Antibody side chains against a bacterial tautomerase family protein

One helical leucine stands out on our target, a bacterial tautomerase family protein: all three heavy-chain binding loops of the starting antibody Fv reach it.

Target sequence: MPTAAIEIRRKYSREEETALIDAVQAAMIAALKVPHCTTMIRLFVHEPHRFVGPPDKGDQYTLVSIDCFIGRSVETKRALYQAIVQNLGLCGVPADHIKVVMREAPRENWAIRGGIPASDVALEYDVNI

Starting design: VH: QVQLVQSGAEVKKPGSSVKVSCKASGYTFSFYLDSWVRQAPGQGLEYLGIINPLFDITNYNEKFKGRVTITADKSTSTAYMELSSLRSEDTAVYYCARIWYSKKNYLSKEYVWGQGTMVTVSS VL: DVVMTQSPLSLPVTLGQPASISCRSSQSLLNAYGYNLLYWFQQRPGQSPRRLIYEASNRDSGVPDRFSGSGSGTDFTLKISRVEAEDVGVYYCMQLLELPHTFGQGTKLEIK

Structure prediction before any mutation:
């Protein structure tokens, strides 16, 4: 059930936007060991005055916010952050223009399948890696 | 199954330019890097530069001091390498190579070389 | 730039005997996913390079099982268990971790 939001302040083509989304999705699948169908990636394009980055960063500054279940190790989180940076780098986003924020919640704080707490549902993957 | 076909051999005079093409045939992915490498007679492989055609991002070997220009046409799966201000030391076989990434897992799946293009620079 | 150093640069071998080629990088080639982005290429006389080994140890499709790759981090080895006449050529290691992508100097394998 991991989800991500990608927030950017630069206009990309549709094809480029798809590449950015695919880059983050691939990193999440690989690092978190989840099925492809369990990830949700959202892309938000801001006008530059609505997304103010650090003064020394340009218009490629990119925020990736990840929500996932509690249980992943620091090693898994490190691998995830590095995979995101590597994949976005292939899209031309400089490593120092990428911020990743992870938010973790217990399974009961997620509702799925029409309002069922995720704690009541069997998972197809291992969270405690 | 995927093949890279380069343009034919060229004989050039010092001070002129050469432009080599590299076209993919067969199955292709939508996301790839096109790399250019040369090999002087009896020598090893020397990196010239690379392009990401989707984002139009290039990286060049500083040794060439801006003499190399790499471009791409995504609609034809064709990349071009142009080397200007040719010298006799530029006599070499010029290769394109392509690195394809899987759309599903974003890992490099293929690394394929073209057949090479002999460029001879002589007066 | 990542410097790739091969040894030996010249490798005369008797048919049927093993061959071993070393490649050392100036920094670790391990990526964020735990893969070593080290590749071996074979260039037969008069031909373009061909990939033999990807990600340090995986044989490419159609590569004979007498070829094997090993190593991690900065030290890598290509082995040929029994050299055949068709194995004559130059062998290159290459890193794909950082731009510019860099190659070893090449190892010329010859039959004595």

That leucine is Leu90. Target residues carry no prefix, while H: and L: mark the antibody's heavy and light chains, each numbered sequentially. Every structure and outcome here comes from computation, with no affinity measured. Each mutant is made from the best so far, the working design, and compared with it.

What happens if we change H:Phe55 to Tyr in CDR-H2?

Result: The mutant comes out far behind in the prediction. Phenylalanine nestles among Tyr12, Glu16, Ala19, Leu20 and Cys91, whereas with tyrosine the antibody cannot be placed reliably. This largely nonpolar pocket probably has no room or partner for a hydroxyl.

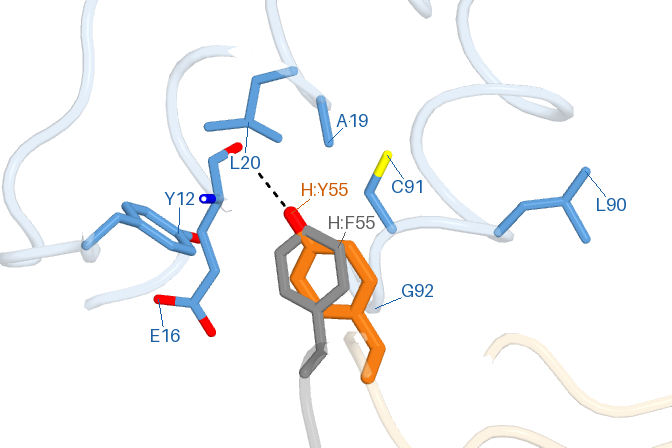
H:Phe55 to Tyr, with the old side chain gray, the new one orange, and target residues including Tyr12, Leu20 and Cys91 blue. Only one of the repeated predictions is pictured each time, with dashes for its possible hydrogen bonds; the description keeps to bonds found in a majority of the models.

How about H:Tyr106 to Phe in CDR-H3?

Result: The predicted effect is positive, and the replacement is kept. The ring gives up a hydrogen bond to the Ala19 backbone and contact with Ala26, retains Asp22, Ala23, Asn87 and Leu90, and adds Cys91. Nonpolar packing may be worth more here than a hydroxyl that must shed water to make its bond.

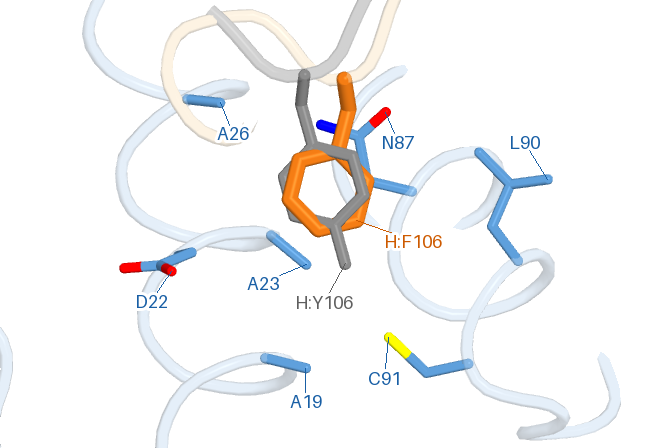
H:Tyr106 to Phe among Ala19, Asp22, Ala23, Asn87, Leu90 and Cys91.

What would you expect from H:Leu54 to Lys in CDR-H2?

Result: It underperforms badly in silico. Leucine lies against Glu15 and Glu16, so a positive charge might seem suitable, yet no dependable binding arrangement emerges. Glutamates also have nonpolar stems, which leucine may cover better.

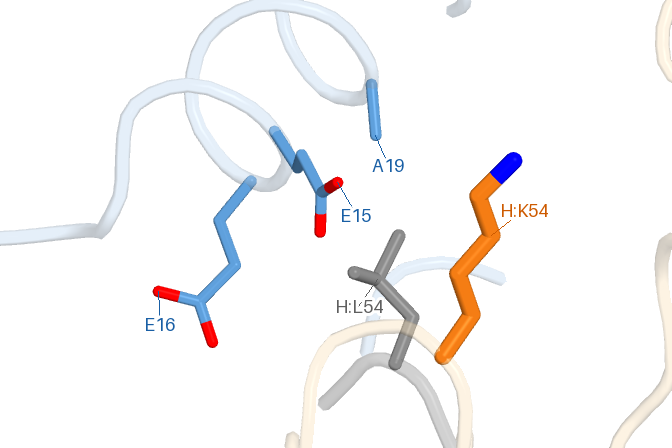
H:Leu54 to Lys beside Glu15, Glu16 and Ala19.

Where does H:Trp100 to Ile, in CDR-H3, leave us?

Result: We come out ahead in the prediction and keep isoleucine. Neither side chain touches the target consistently, but H:Phe31 in CDR-H1 gains Ala19 and Cys91 while H:Phe106 loses Cys91. The smaller residue perhaps lets the loops settle differently.

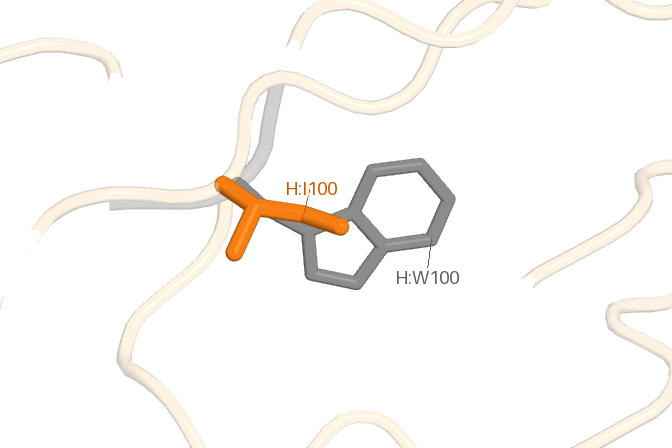
H:Trp100 to Ile, with no target residue close enough to draw.

Does H:Lys104 to Arg in CDR-H3 make a difference?

Result: The prediction is about level, so lysine stays. Lysine grazes Ala26, whereas arginine rests on His36, a new contact that brings no evident advantage.

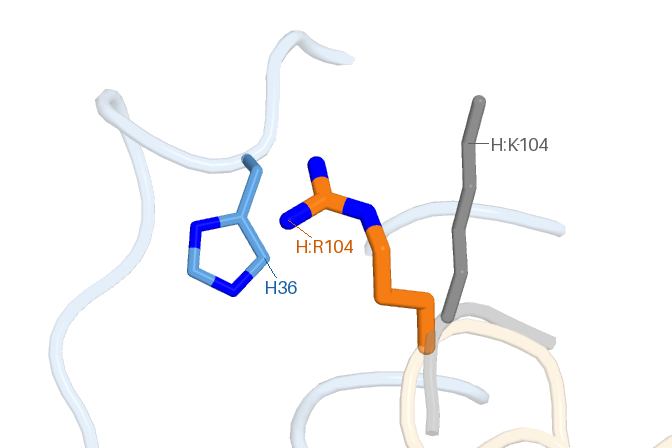
H:Lys104 to Arg near His36.

Next door, how does H:Asn105 to Thr fare?

Result: It outperforms the working design in silico and takes its place. Both residues only brush Ala26, but H:Phe106 recovers Cys91. Threonine branches close to the backbone and may steady the loop carrying that ring.

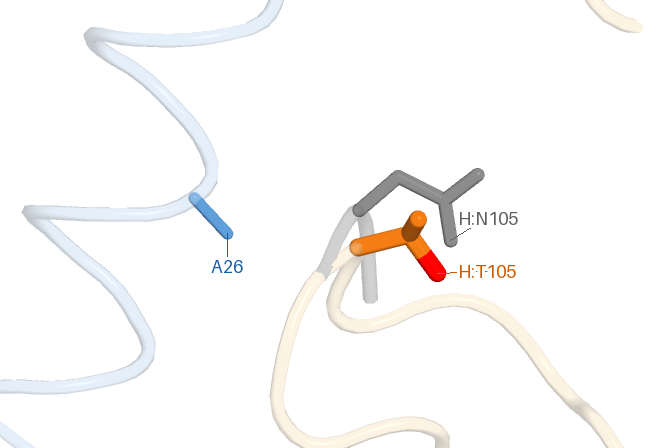
H:Asn105 to Thr near Ala26.

With that threonine in place, what does H:Lys104 to Arg do?

Result: The predicted effect is again neutral, and lysine remains. Arginine trades glancing contacts with Ala26 and His36 for fuller packing against His36. Either long, positive side chain seems acceptable.

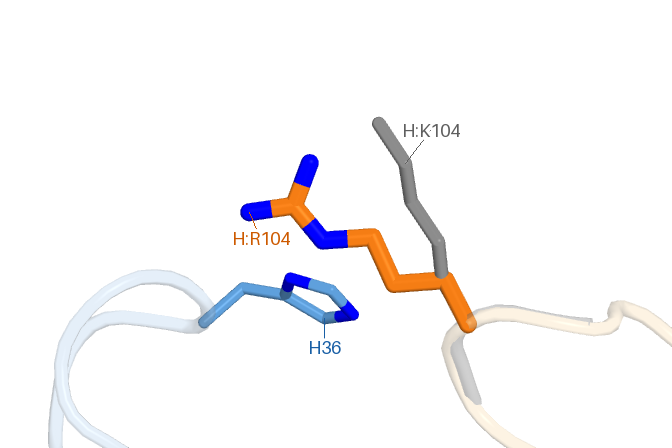
H:Lys104 to Arg, with His36 alongside.

Suppose we change H:Asn52 to Asp in CDR-H2?

Result: The predicted effect is strongly negative. Asparagine hydrogen-bonds to the Leu90 backbone, while aspartate scarcely reaches that residue. H:Phe106 gains Ala26, but H:Phe31 loses Leu90, H:Phe55 loses Leu20, and H:Lys103 loses a contact it has acquired with Asp22. The amide probably donates a hydrogen bond that a carboxylate cannot.

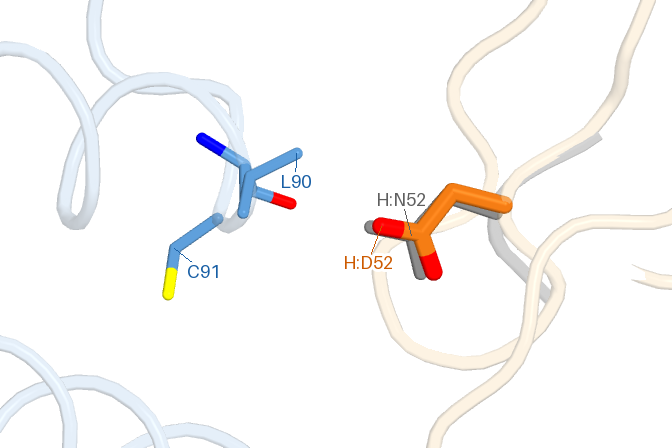
H:Asn52 to Asp beside Leu90 and Cys91.

What of H:Asp56 to Gly in the same loop?

Result: The two designs roughly tie in silico, and aspartate stays. Neither residue holds a target contact, so this side chain appears dispensable. Elsewhere, L:Tyr33 loses Ala27 at no apparent cost.

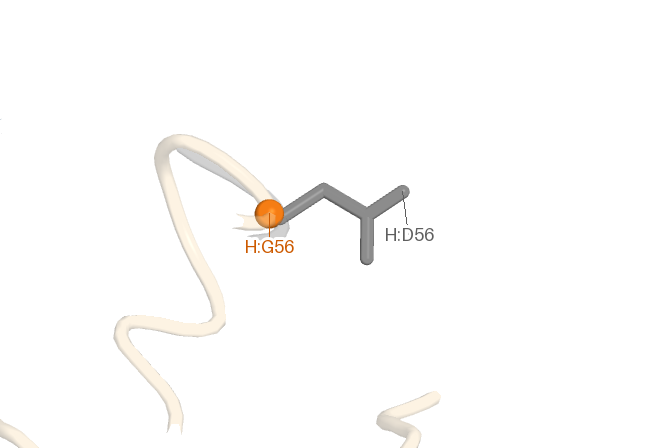
H:Asp56 to Gly, with no target residue within drawing range.

How does H:Phe55 to Glu compare?

Result: It falls far behind in the prediction. The ring's packing among Tyr12, Leu20 and their neighbours gives way to an uncertain placement of the antibody. As with tyrosine, the pocket seems to reject a polar group, and burying a charge is generally costly.

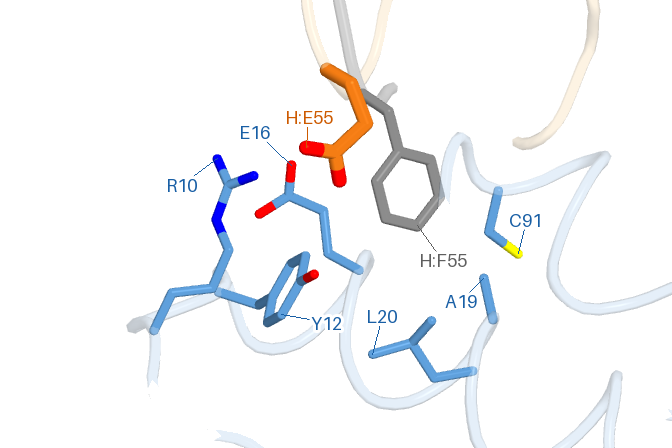
H:Phe55 to Glu, laid onto the earlier design's pose, near Arg10, Tyr12, Glu16, Leu20 and Cys91.

What follows from H:Ser108 to Pro in CDR-H3?

Result: This mutant comes out ahead in the prediction and becomes the working design. The position makes no lasting target contact either way, but in CDR-L1, L:Asn31 regains its starting contact with Gln86, and L:Ala32 reaches it too. Proline restricts the backbone, which might help position the neighbouring light chain.

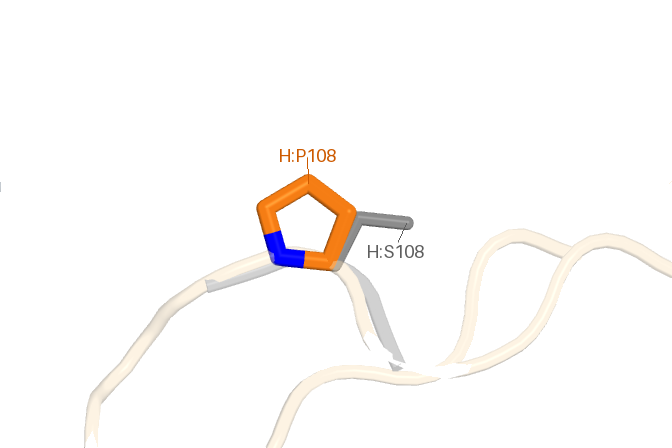
H:Ser108 to Pro, with no target residue near enough to show.

And H:Ile57 to Thr in CDR-H2?

Result: The predicted effect is negative. Both residues sit against Gly92, but L:Asn31 and L:Ala32 lose Gln86. The larger, nonpolar isoleucine may cover the exposed backbone of this target loop better.

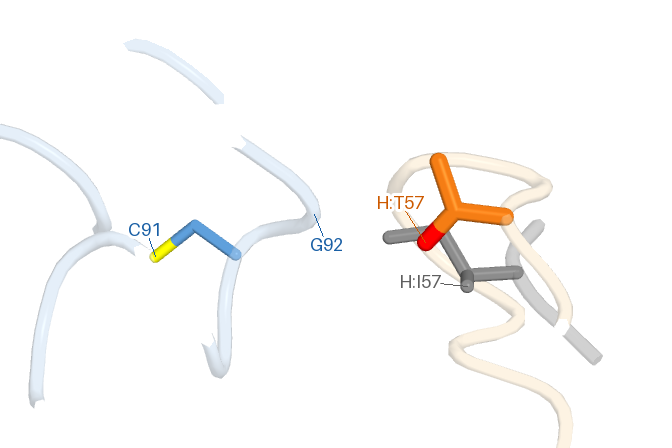
H:Ile57 to Thr beside Cys91 and Gly92.

What is your guess for H:Leu54 to Asp?

Result: It underperforms by a wide margin in silico. Packing against Glu15 and Glu16 dwindles to a faint touch on Glu16. Although H:Ile57 gains Cys91, H:Asn52 loses its hydrogen bond and H:Phe55 loses Tyr12 and Leu20. Repulsion may contribute, but lysine also fares poorly, suggesting a need for nonpolar bulk.

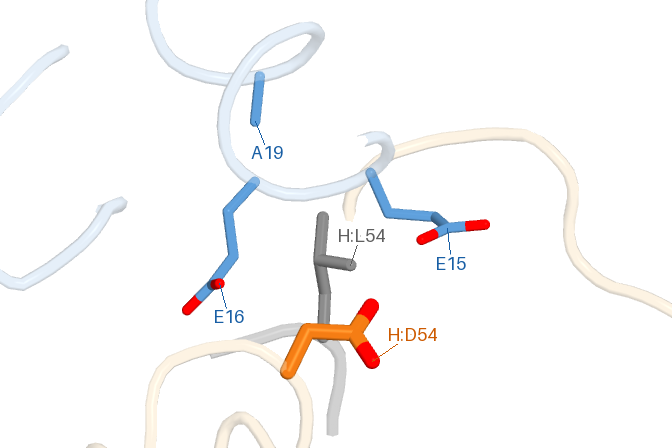
H:Leu54 to Asp beside Glu15, Glu16 and Ala19.

Turning to CDR-L1, what does L:Tyr33 to Ile bring?

Result: The prediction hardly moves, so tyrosine stays. Tyrosine lies over Ala27, Ala30 and Ala83 and hydrogen-bonds to Asn87, while isoleucine meets Ala30 and Ala31. H:Phe31 also loses Cys91, and the light chain loses its packing against Gln86. The contacts do not explain why this costs so little.

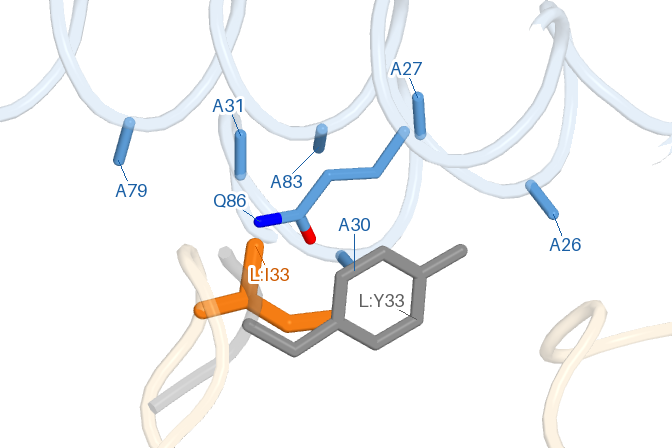
L:Tyr33 to Ile among Ala27, Ala30, Ala31, Ala83 and Gln86.

Back in CDR-H3, how does H:Thr105 to Gln do?

Result: Glutamine comes out behind in the prediction. It skims Ala26 just as threonine does, but H:Phe55 loses Leu20, and L:Asn31 and L:Ala32 lose Gln86. Both amides tried here trail threonine, consistent with a role for its branched shape.

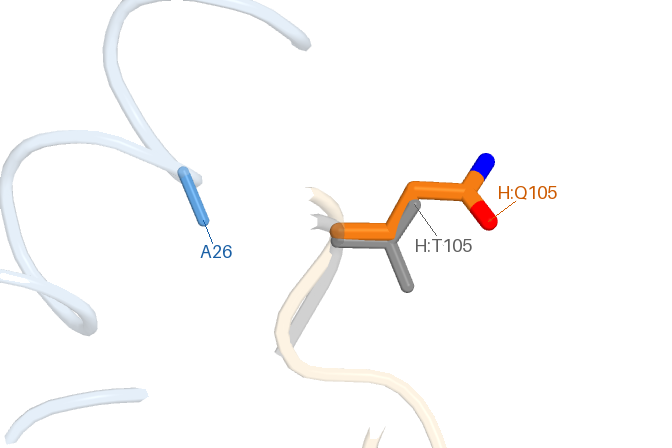
H:Thr105 to Gln near Ala26.

What if we change L:Tyr33 to Arg?

Result: The mutant underperforms in silico. Arginine keeps Ala30 and Ala83 but loses Ala27 and the Asn87 hydrogen bond. H:Phe55 also parts from Leu20, and L:Asn31 and L:Ala32 from Gln86. Since isoleucine manages without that bond, the likelier problem is a charge on an alanine-rich surface.

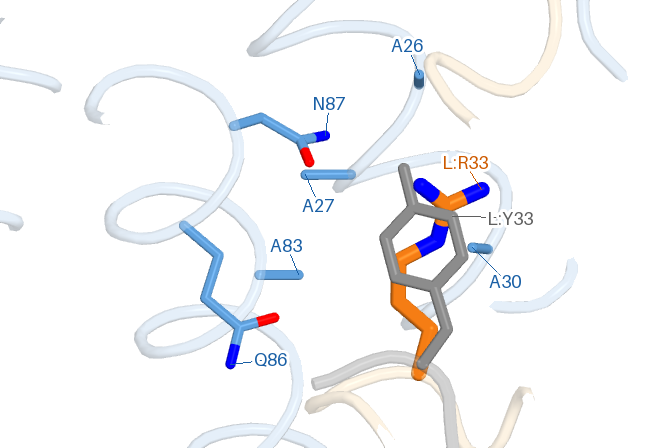
L:Tyr33 to Arg among Ala27, Ala30, Ala83, Gln86 and Asn87.

The best design overall carries H:Trp100 to Ile, H:Asn105 to Thr, H:Tyr106 to Phe and H:Ser108 to Pro. It comes out far ahead of the start in the prediction, with a confidently modelled interface.

Final design: VH: QVQLVQSGAEVKKPGSSVKVSCKASGYTFSFYLDSWVRQAPGQGLEYLGIINPLFDITNYNEKFKGRVTITADKSTSTAYMELSSLRSEDTAVYYCARIIYSKKTFLPKEYVWGQGTMVTVSS VL: DVVMTQSPLSLPVTLGQPASISCRSSQSLLNAYGYNLLYWFQQRPGQSPRRLIYEASNRDSGVPDRFSGSGSGTDFTLKISRVEAEDVGVYYCMQLLELPHTFGQGTKLEIK

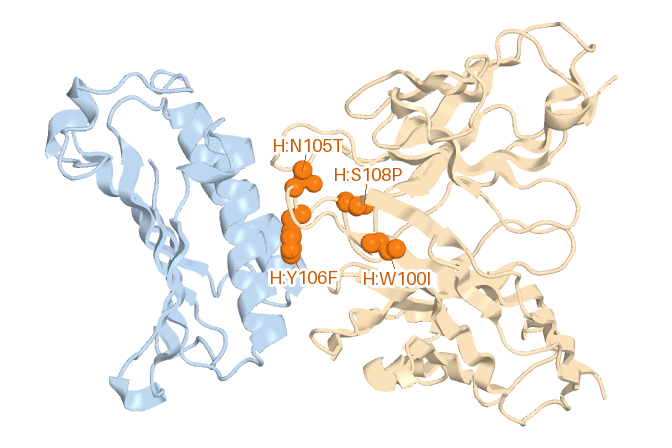
The whole final complex, with the target pale blue, the antibody pale orange, and side chains that differ from the start as orange spheres.

So what does this target want? The predictions favor nonpolar cover around Leu90 and Cys91, with phenylalanine at both H:55 and H:106, supported by H:Phe31 and H:Tyr101. They favor aliphatic side chains at H:54 and H:57, and asparagine at H:52 to bond with the Leu90 backbone. The final model also shows a salt bridge from H:Lys103 to Asp22 and a hydrogen bond from the L:Ala32 backbone to Gln86, though no replacement tests either directly.

Where CDR-H3 makes little or no contact, the predictions prefer H:Ile100, H:Thr105 and H:Pro108, probably for loop shape. They accept lysine or arginine at H:104, and tyrosine or isoleucine over the alanines at L:33. They argue against a hydroxyl on the rings at H:55 and H:106, an acid at H:52 or H:55, threonine at H:57, arginine at L:33, and either charge at H:54, even with glutamates close by.